Design review of a nanobody against DNA polymerase-3 subunit alpha

The target is DNA polymerase-3 subunit alpha from Arachidicoccus rhizosphaerae, possibly a single domain of it.

Target sequence: MTCLGYLVCIKHTATKKDQRRLHFGNFLDPEGAWLDTVHFPDSAANFPFRGRGFYAFTGIVMEDFGVLTVSVTFMEKVGIKTG

Starting nanobody, numbered sequentially along the chain: QVQLVESGGGLVQAGGSLRLSCAASGSIASMASIGWYRQAPGKQREVVATSFASGRIKYADSVKGRFTISRDNDKNTVDLQMNNLKPEDTADYYCRARGFPDPRTIESYWGQGTQVTVSS

Predicted complex (target, then binder):
């Protein structure tokens, strides 16, 4: 599943009990609904966050209490030109 | 595997407060969500509050403003502070943790429950 969203903020785990440090993205989709992402270490390293803006991302979707979470396997920031 | 143990239930007068705690045997920081559900006698189990790994928190409308969910990744606990309790909050309260999506499976874990009784 491929999604488009505007990245609002990034969070990560800070606990020593979980040896796998995870990154989380809070995105707004085109309809203004929240779409949350989780990025396992390999995904975060291969597809890093590059600040606020629009991203296209792909992954496995889970729904809980009306909240969608995507376990991201691919992500790119859209509309970026690097000089 | 994750094991969840609830505590803090009991009898309280209407208007009072209780704090429920859910202790996990595995890291809650790596769970997609962990939250509180309840089931009153003769009713279906309903979600009360859910804390998501992303930091998002969601409450059922019936408890907004009275209940607060909080998690402590270092203590590996998720608490539910219940204020201004009403007789209709009487129920068995359950902790539930759900794993992130996996190509093979999605895991869900339930605690044994703790009874809350609110008297008038």
């Amino acid at each position: 599943m491929t999604c488009l969203g505007y990245l609002v903020c990034i969070k990560h785990t800070a606990t020593k009990k979980d040896q796998r440090r995870l990154h989380f993205g809070n995105f707004l989709d085109p309809e203004g609904a929240w779409l949350d992402t989780v990025h396992f270490p390999d995904s975060a390293a291969n597809f890093p966050f590059r600040g606020r803006g629009f991203y296209a991302f792909t992954g496995i979707v889970m729904e809980d209490f009306g909240v969608l979470t995507v376990s991201v396997t691919f992500m790119e920031k859209v509309g970026i030109k690097t000089g | 595997q994750v094991q969840l143990v609830e505590s803090g239930g009991g009898l309280v007068q209407a208007g009072g407060s209780l704090r429920l705690s859910c202790a996990a045997s595995g890291s809650i920081a790596s769970m997609a969500s962990i939250g509180w559900y309840r089931q009153a006698p003769g009713k279906q189990r309903e979600v009360v509050a859910t804390s998501f790994a992303s930091g998002r928190i969601k409450y059922a409308d019936s408890v907004k403003g009275r209940f607060t969910i909080s998690r402590d990744n270092d203590k590996n606990t998720v608490d539910l502070q219940m204020n201004n309790l009403k007789p209709e909050d009487t129920a068995d309260y359950y902790c539930r943790a759900r794993g992130f999506p996996d190509p093979r499976t999605i895991e869900s874990y339930w605690g044994q429950g703790t009874q809350v009784t609110v008297s008038s």

All structures and binding effects described here are computed predictions, and none has been measured.

The first step combines S27N+T50Y+Y59D+D102E, and the modelled interaction stays about the same. In CDR2, the new Tyr50 rests against target Val67, where threonine only grazed Asp64 and Phe65. Asn27 in CDR1 gives up the serine's contact with target Asp18, Asp59 has no lasting partner, and Glu102 only brushes target Phe40. The binder also shifts, gaining a hydrogen bond from its Tyr37 to the target's Phe65 backbone and losing the one from its Ser33 to target Asp64. Gains and losses appear to cancel, and the starting design is kept.

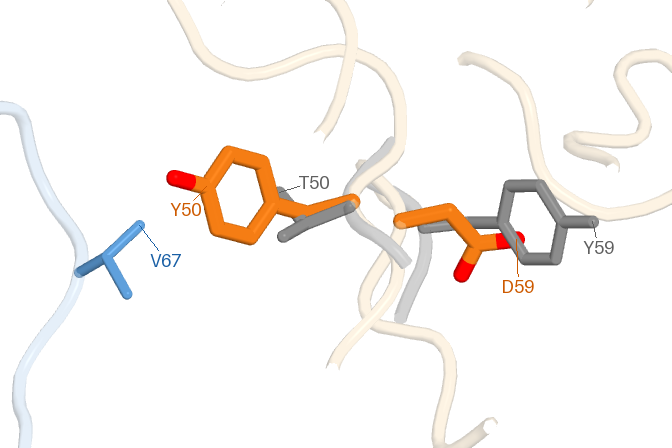
T50Y and Y59D near target Val67, with the old binder laid onto the new pose, old side chains in gray, new ones in orange and target residues in blue. Throughout, dashed lines are the polar contacts of just the one model drawn; the description keeps to bonds found in a majority of the models.

S33G, in CDR1, is predicted to be harmful. The serine hydrogen-bonds to target Asp64, and with glycine the binder has no reliable placement. Removing the side chain that meets this aspartate is a likely cause, though added backbone flexibility could also contribute.

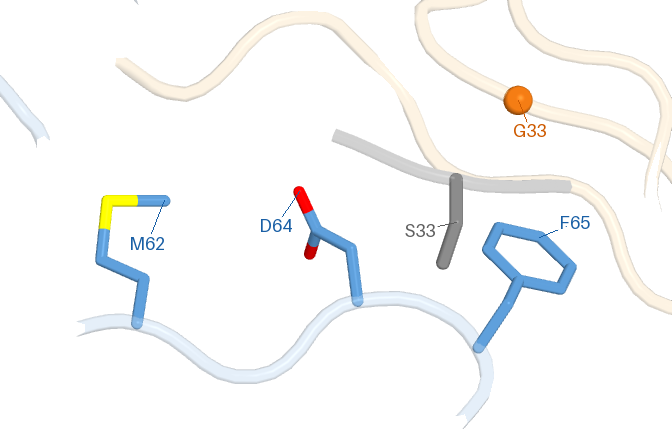
S33G beside target Met62, Asp64 and Phe65.

With R56A in CDR2, the modelled interaction gets weaker. Arg56 lies against target Trp34 and Val67 and forms a salt bridge with target Asp36. Alanine offers neither the reach nor the charge, and no dependable binding arrangement emerges.

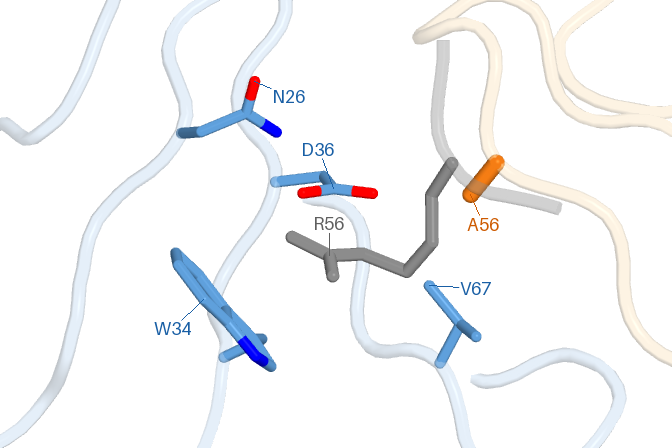
R56A with target Asn26, Trp34, Asp36 and Val67.

R56N is also predicted to be harmful. Asparagine makes only a glancing contact with target Val67, leaving Trp34 and Asp36 without the partner they had in arginine. A short polar side chain seems unable to span this patch.

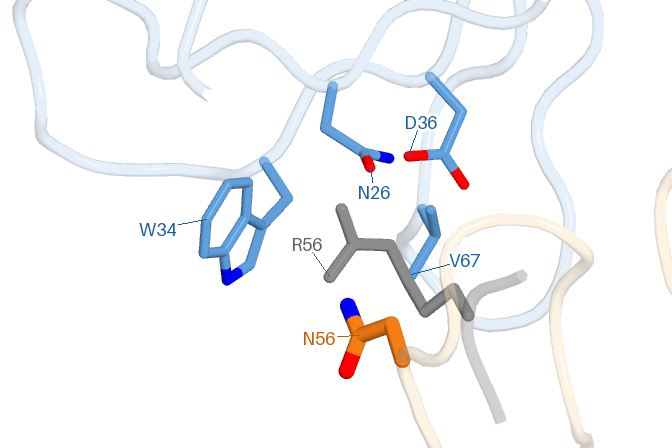
R56N with target Asn26, Trp34, Asp36 and Val67.

Under S54D, the modelled interaction becomes weaker. Ser54, in CDR2, sits against target Asp36 and hydrogen-bonds to it. The substitution puts a carboxylate next to that carboxylate, and charge repulsion probably explains why the predicted complex becomes uncertain.

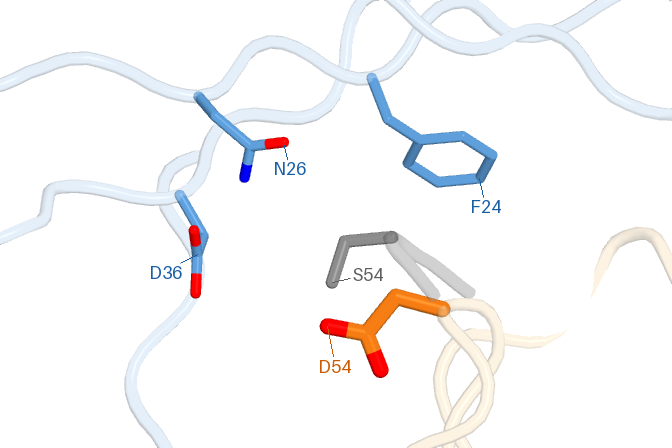
S54D near target Phe24, Asn26 and Asp36.

S54E is predicted to be harmful as well, again leaving the binder's position unresolved. Glutamate's extra length does not make up for the serine's hydrogen bond to target Asp36, which suggests that acids suit this spot poorly. The starting design remains the best design so far.

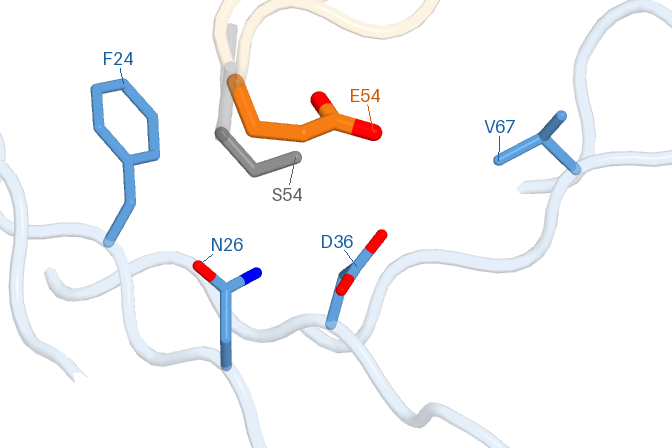
S54E near target Phe24, Asn26, Asp36 and Val67.

With R98W in CDR3, the modelled interaction gets stronger. Arg98 lay against target Met62 and Asp64, with a salt bridge to Asp64 and a hydrogen bond to the Glu63 backbone. Tryptophan keeps the packing and gives up both polar links. Around it, binder Tyr37 gains a hydrogen bond to target Asp64, and binder Ser33 settles against the same residue. Binder Phe100 moves from target Leu22 and Phe24 toward Met62, while binder Pro101 leaves target Ile60. The broad indole ring and this rearrangement may together outweigh the lost salt bridge. R98W is carried forward.

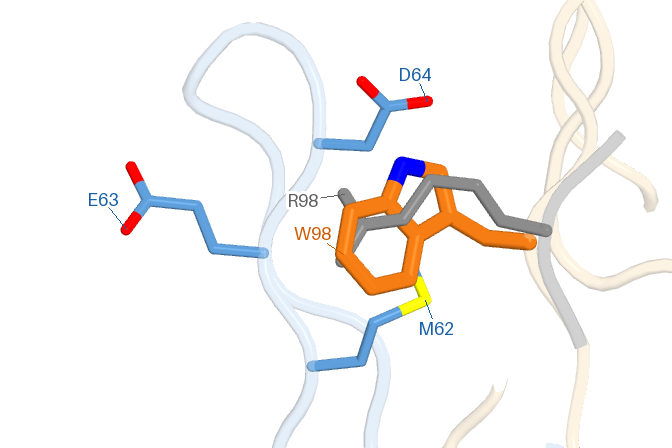
R98W against target Met62, Glu63 and Asp64.

R56Y is predicted to be harmless, with no clear gain. Tyrosine covers target Trp34 and Val67 as arginine did, but cannot form the salt bridge to Asp36. Since alanine and asparagine lost that coverage and fared worse, size may matter more here than charge. Compensation is also possible, because target Asp64 trades its contacts with binder Ser33 for a hydrogen bond to Thr50 and a salt bridge to Arg96. Arg56 stays.

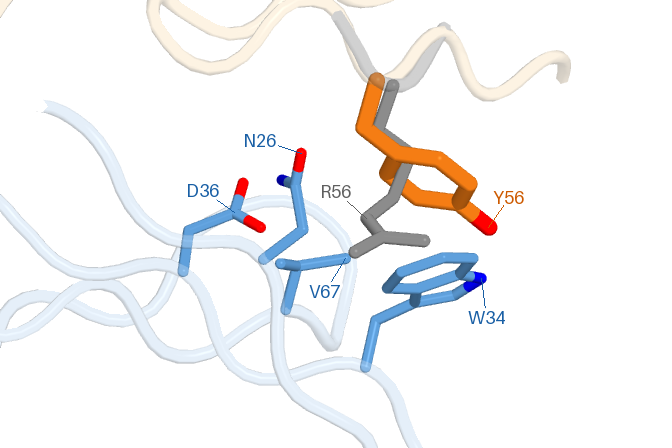
R56Y with target Asn26, Trp34, Asp36 and Val67.

S54T makes the modelled interaction stronger. Threonine retains the hydrogen bond and packing with target Asp36, and now also touches target Phe24 and Asn26. Its added methyl group probably fills a little space while the neutral hydroxyl continues to serve the aspartate. The best design so far now carries R98W+S54T.

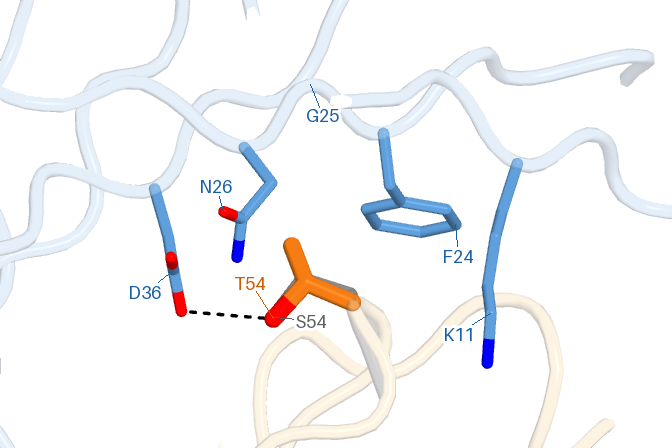
S54T among target Lys11, Phe24, Gly25, Asn26 and Asp36.

P101K, in CDR3, is predicted to be harmful. The proline only skims target Arg20 and Phe40, and lysine keeps just the faint contact with Phe40. Next door, binder Phe100 leaves target Val38 and picks up Ile60 and Val70. These contacts do not clearly explain the decline, although replacing proline may alter how the loop sits. Pro101 is kept.

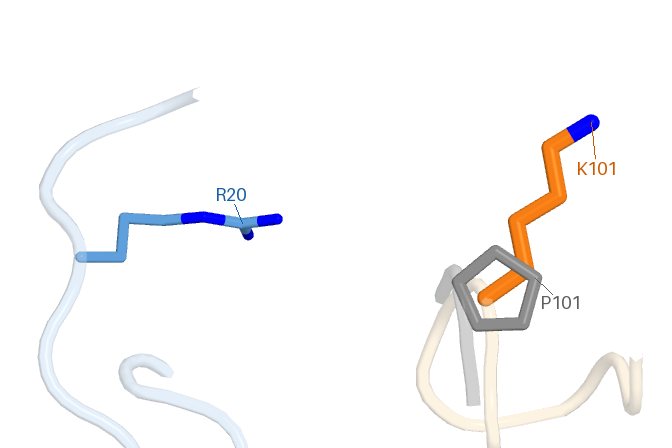
P101K near target Arg20.

After F100L, the modelled interaction is much weaker. Phe100, in CDR3, spreads across target Val38, Phe40, Met62, Thr69 and Ser71, and its backbone hydrogen-bonds to target Arg20. Leucine holds on to Val38 and Phe40 and reaches Leu22, but loses the rest, including the hydrogen bond. Hydrophobicity alone is evidently not enough, and this surface seems to need the breadth of an aromatic ring.

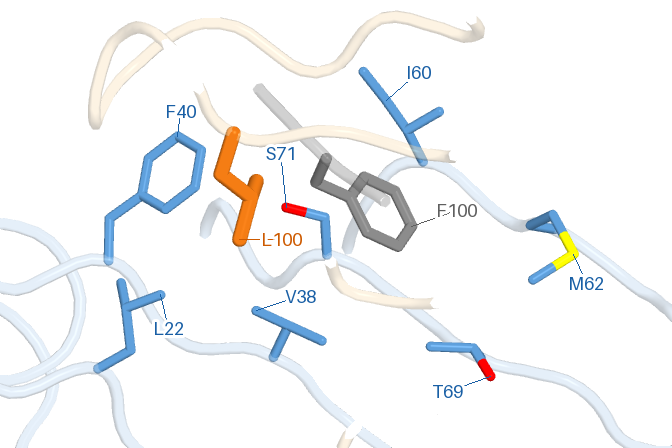
F100L among target Leu22, Val38, Phe40, Ile60, Met62, Thr69 and Ser71.

The combination S27W+S33V+D102I+I106Y is predicted to be very harmful, and yields no trustworthy placement of the binder. Ser27 and Asp102 had little or no contact with the target. Valine at 33 removes the hydroxyl that bonded to target Asp64, and tyrosine at 106 in CDR3 adds bulk where isoleucine fitted against target Ile60 and Met62. Either could disturb the interface, but the step isolates none of its substitutions, and all are dropped.

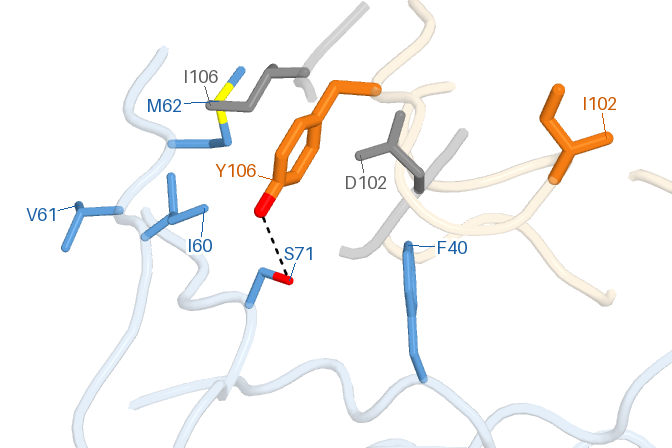
I106Y and D102I near target Phe40, Ile60, Val61, Met62 and Ser71.

With S33T+W98R+P101K+R104Y, the modelled interaction gets stronger. The returning Arg98 restores the salt bridge to target Asp64 and the hydrogen bond to the Glu63 backbone. Thr33 rests against Asp64 without the serine's hydrogen bond. In CDR3, Tyr104 keeps the arginine's contact with target Ile60 and extends to Thr73, while Lys101 stays at the margin near target Arg20 and Phe40. Binder Glu107 gains a salt bridge to target Arg20, and binder Phe100 reaches Ile60. On the other side of the balance, binder Tyr37 loses its bond to Asp64 and binder Thr54 leaves target Phe24.

No single substitution can take the credit. P101K was unfavorable alone and W98R undoes an earlier gain, so either their effects depend on context or the other substitutions outweigh them. The whole set is carried into the best design so far.

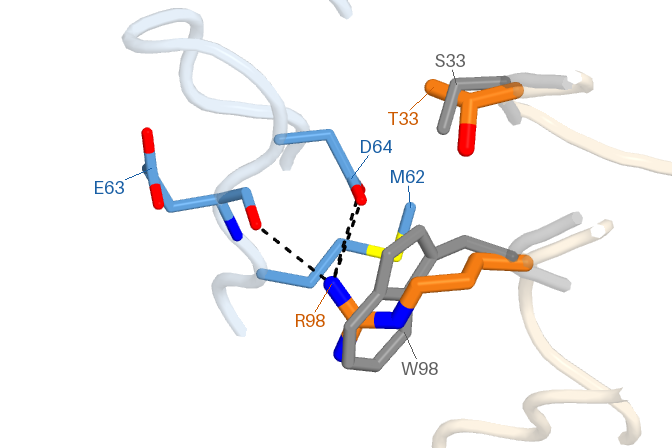
W98R and S33T beside target Met62, Glu63 and Asp64.

F52Y+R56T+F100S+Y104W leaves the modelled interaction far weaker, with no credible complex. Serine at 100 removes the ring that covered target Val38, Phe40, Ile60, Met62 and Ser71, and threonine at 56 shortens the side chain serving target Trp34, Asp36 and Val67. Both echo earlier losses at those positions. The step also alters Phe52 in CDR2, which lay against target Asp64 and Val67, and enlarges the ring over target Ile60 and Thr73, so the blame cannot be apportioned. None of these is kept.

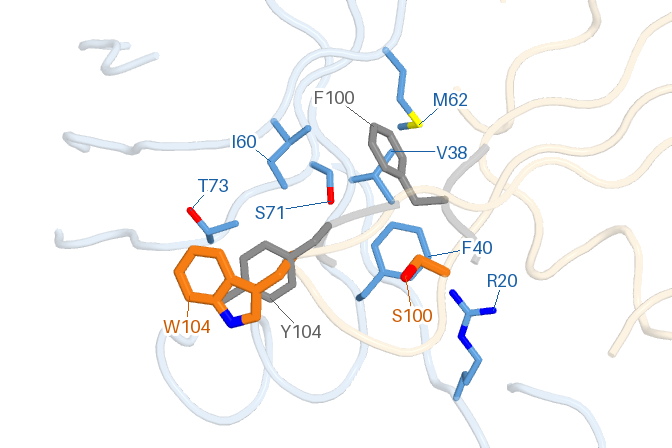
F100S and Y104W with target Arg20, Val38, Phe40, Ile60, Met62, Ser71 and Thr73.

S30G, in CDR1, is predicted to be harmless. The serine only brushes target Thr13, Asp18, Arg20, Leu22 and Phe24, whereas glycine makes a backbone hydrogen bond to Asp18. That bond brings no clear benefit, perhaps because it is exposed to water or offset by extra flexibility. Ser30 is retained.

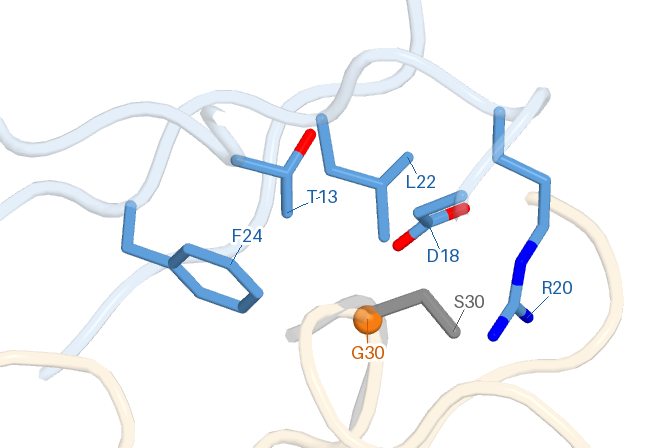
S30G near target Thr13, Asp18, Arg20, Leu22 and Phe24.

Y104I leaves the modelled interaction essentially unchanged. Isoleucine still meets target Ile60 but no longer reaches Thr73, while binder Thr54 regains target Phe24. The Ile60 contact, common to arginine, tyrosine and isoleucine here, apparently needs no aromatic ring. Tyr104 stays.

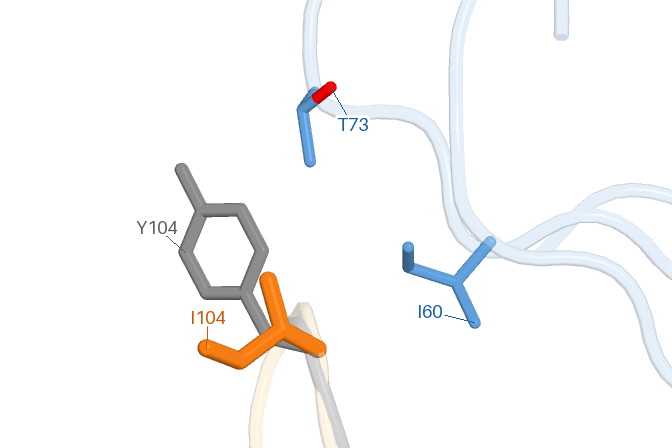
Y104I beside target Ile60 and Thr73.

G99F, in CDR3, is predicted to be harmless but brings no advantage. Despite its size, phenylalanine only grazes target Met62, as glycine did. Target Arg20 exchanges its salt bridge with binder Glu107 for a hydrogen bond to the backbone of binder Lys101. The ring seems to find little to cover, and Gly99 is kept.

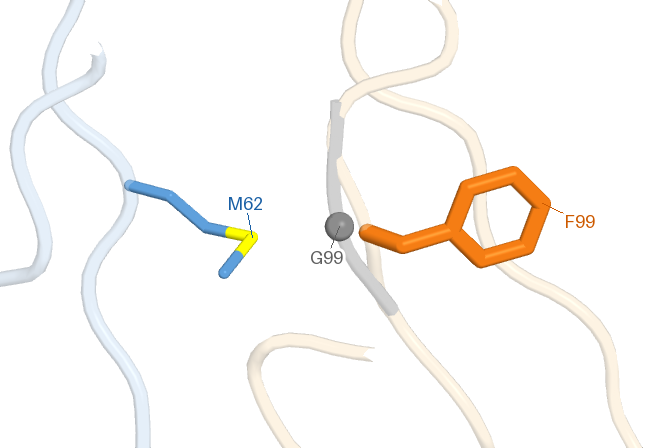
G99F near target Met62.

With P103I in CDR3, the modelled interaction holds about level. Isoleucine preserves the proline's contact with target Phe40 and its backbone hydrogen bond to target Ser71, and adds contacts with target Val72 and Thr73. Binder Thr54 again touches target Phe24. The extra packing may be offset by the loss of proline's rigidity, and the substitution is not adopted.

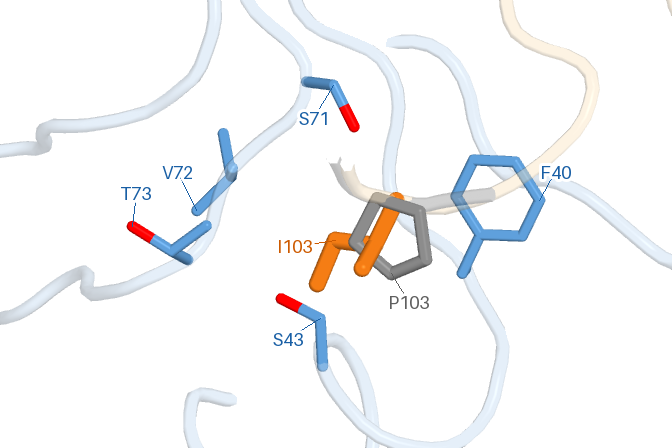
P103I among target Phe40, Ser43, Ser71, Val72 and Thr73.

The best design overall differs from the start by S33T+S54T+P101K+R104Y. Its modelled interaction is much stronger than the starting one, and its interface is predicted with confidence.

Final nanobody: QVQLVESGGGLVQAGGSLRLSCAASGSIASMATIGWYRQAPGKQREVVATSFATGRIKYADSVKGRFTISRDNDKNTVDLQMNNLKPEDTADYYCRARGFKDPYTIESYWGQGTQVTVSS

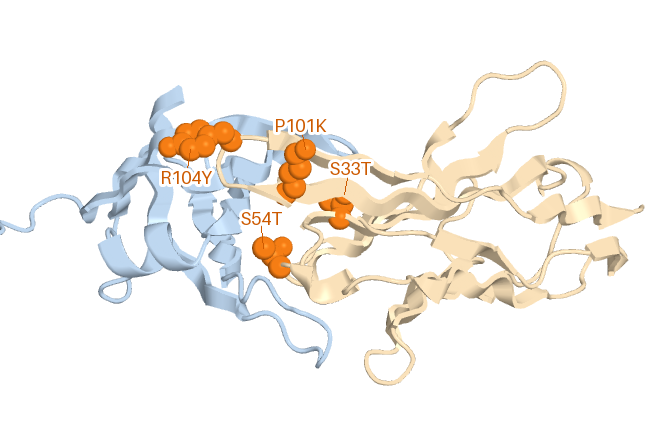
The whole final complex, with the target in pale blue, the binder in pale orange and the side chains that differ from the start as orange spheres.

The predictions favor a binder that covers the target's hydrophobic strand surface and pairs with the aspartates beside it. In CDR3, they favor phenylalanine at 100 over target Val38, Phe40, Ile60 and Met62, supported by Ile106 on Met62 and by tyrosine or isoleucine at 104 on Ile60. In CDR2, position 54 does best with a small hydroxyl side chain facing target Asp36, preferably threonine. Position 56 needs enough size to cover target Trp34 and Val67, as arginine and tyrosine do.

Around target Met62 and Asp64, the predictions favor a large residue at 98, arginine or tryptophan depending on context, with serine or threonine at 33. Binder Phe52 on target Asp64 and Val67, and binder Lys58 on target Phe65, complete the modelled interface, though neither was varied alone. The substitutions to avoid are acids at 54, short side chains at 56, glycine at 33 and smaller side chains at 100. Lysine at 101 is supported only in combination, and the changes tried at 30, 99 and 103 offer little predicted gain.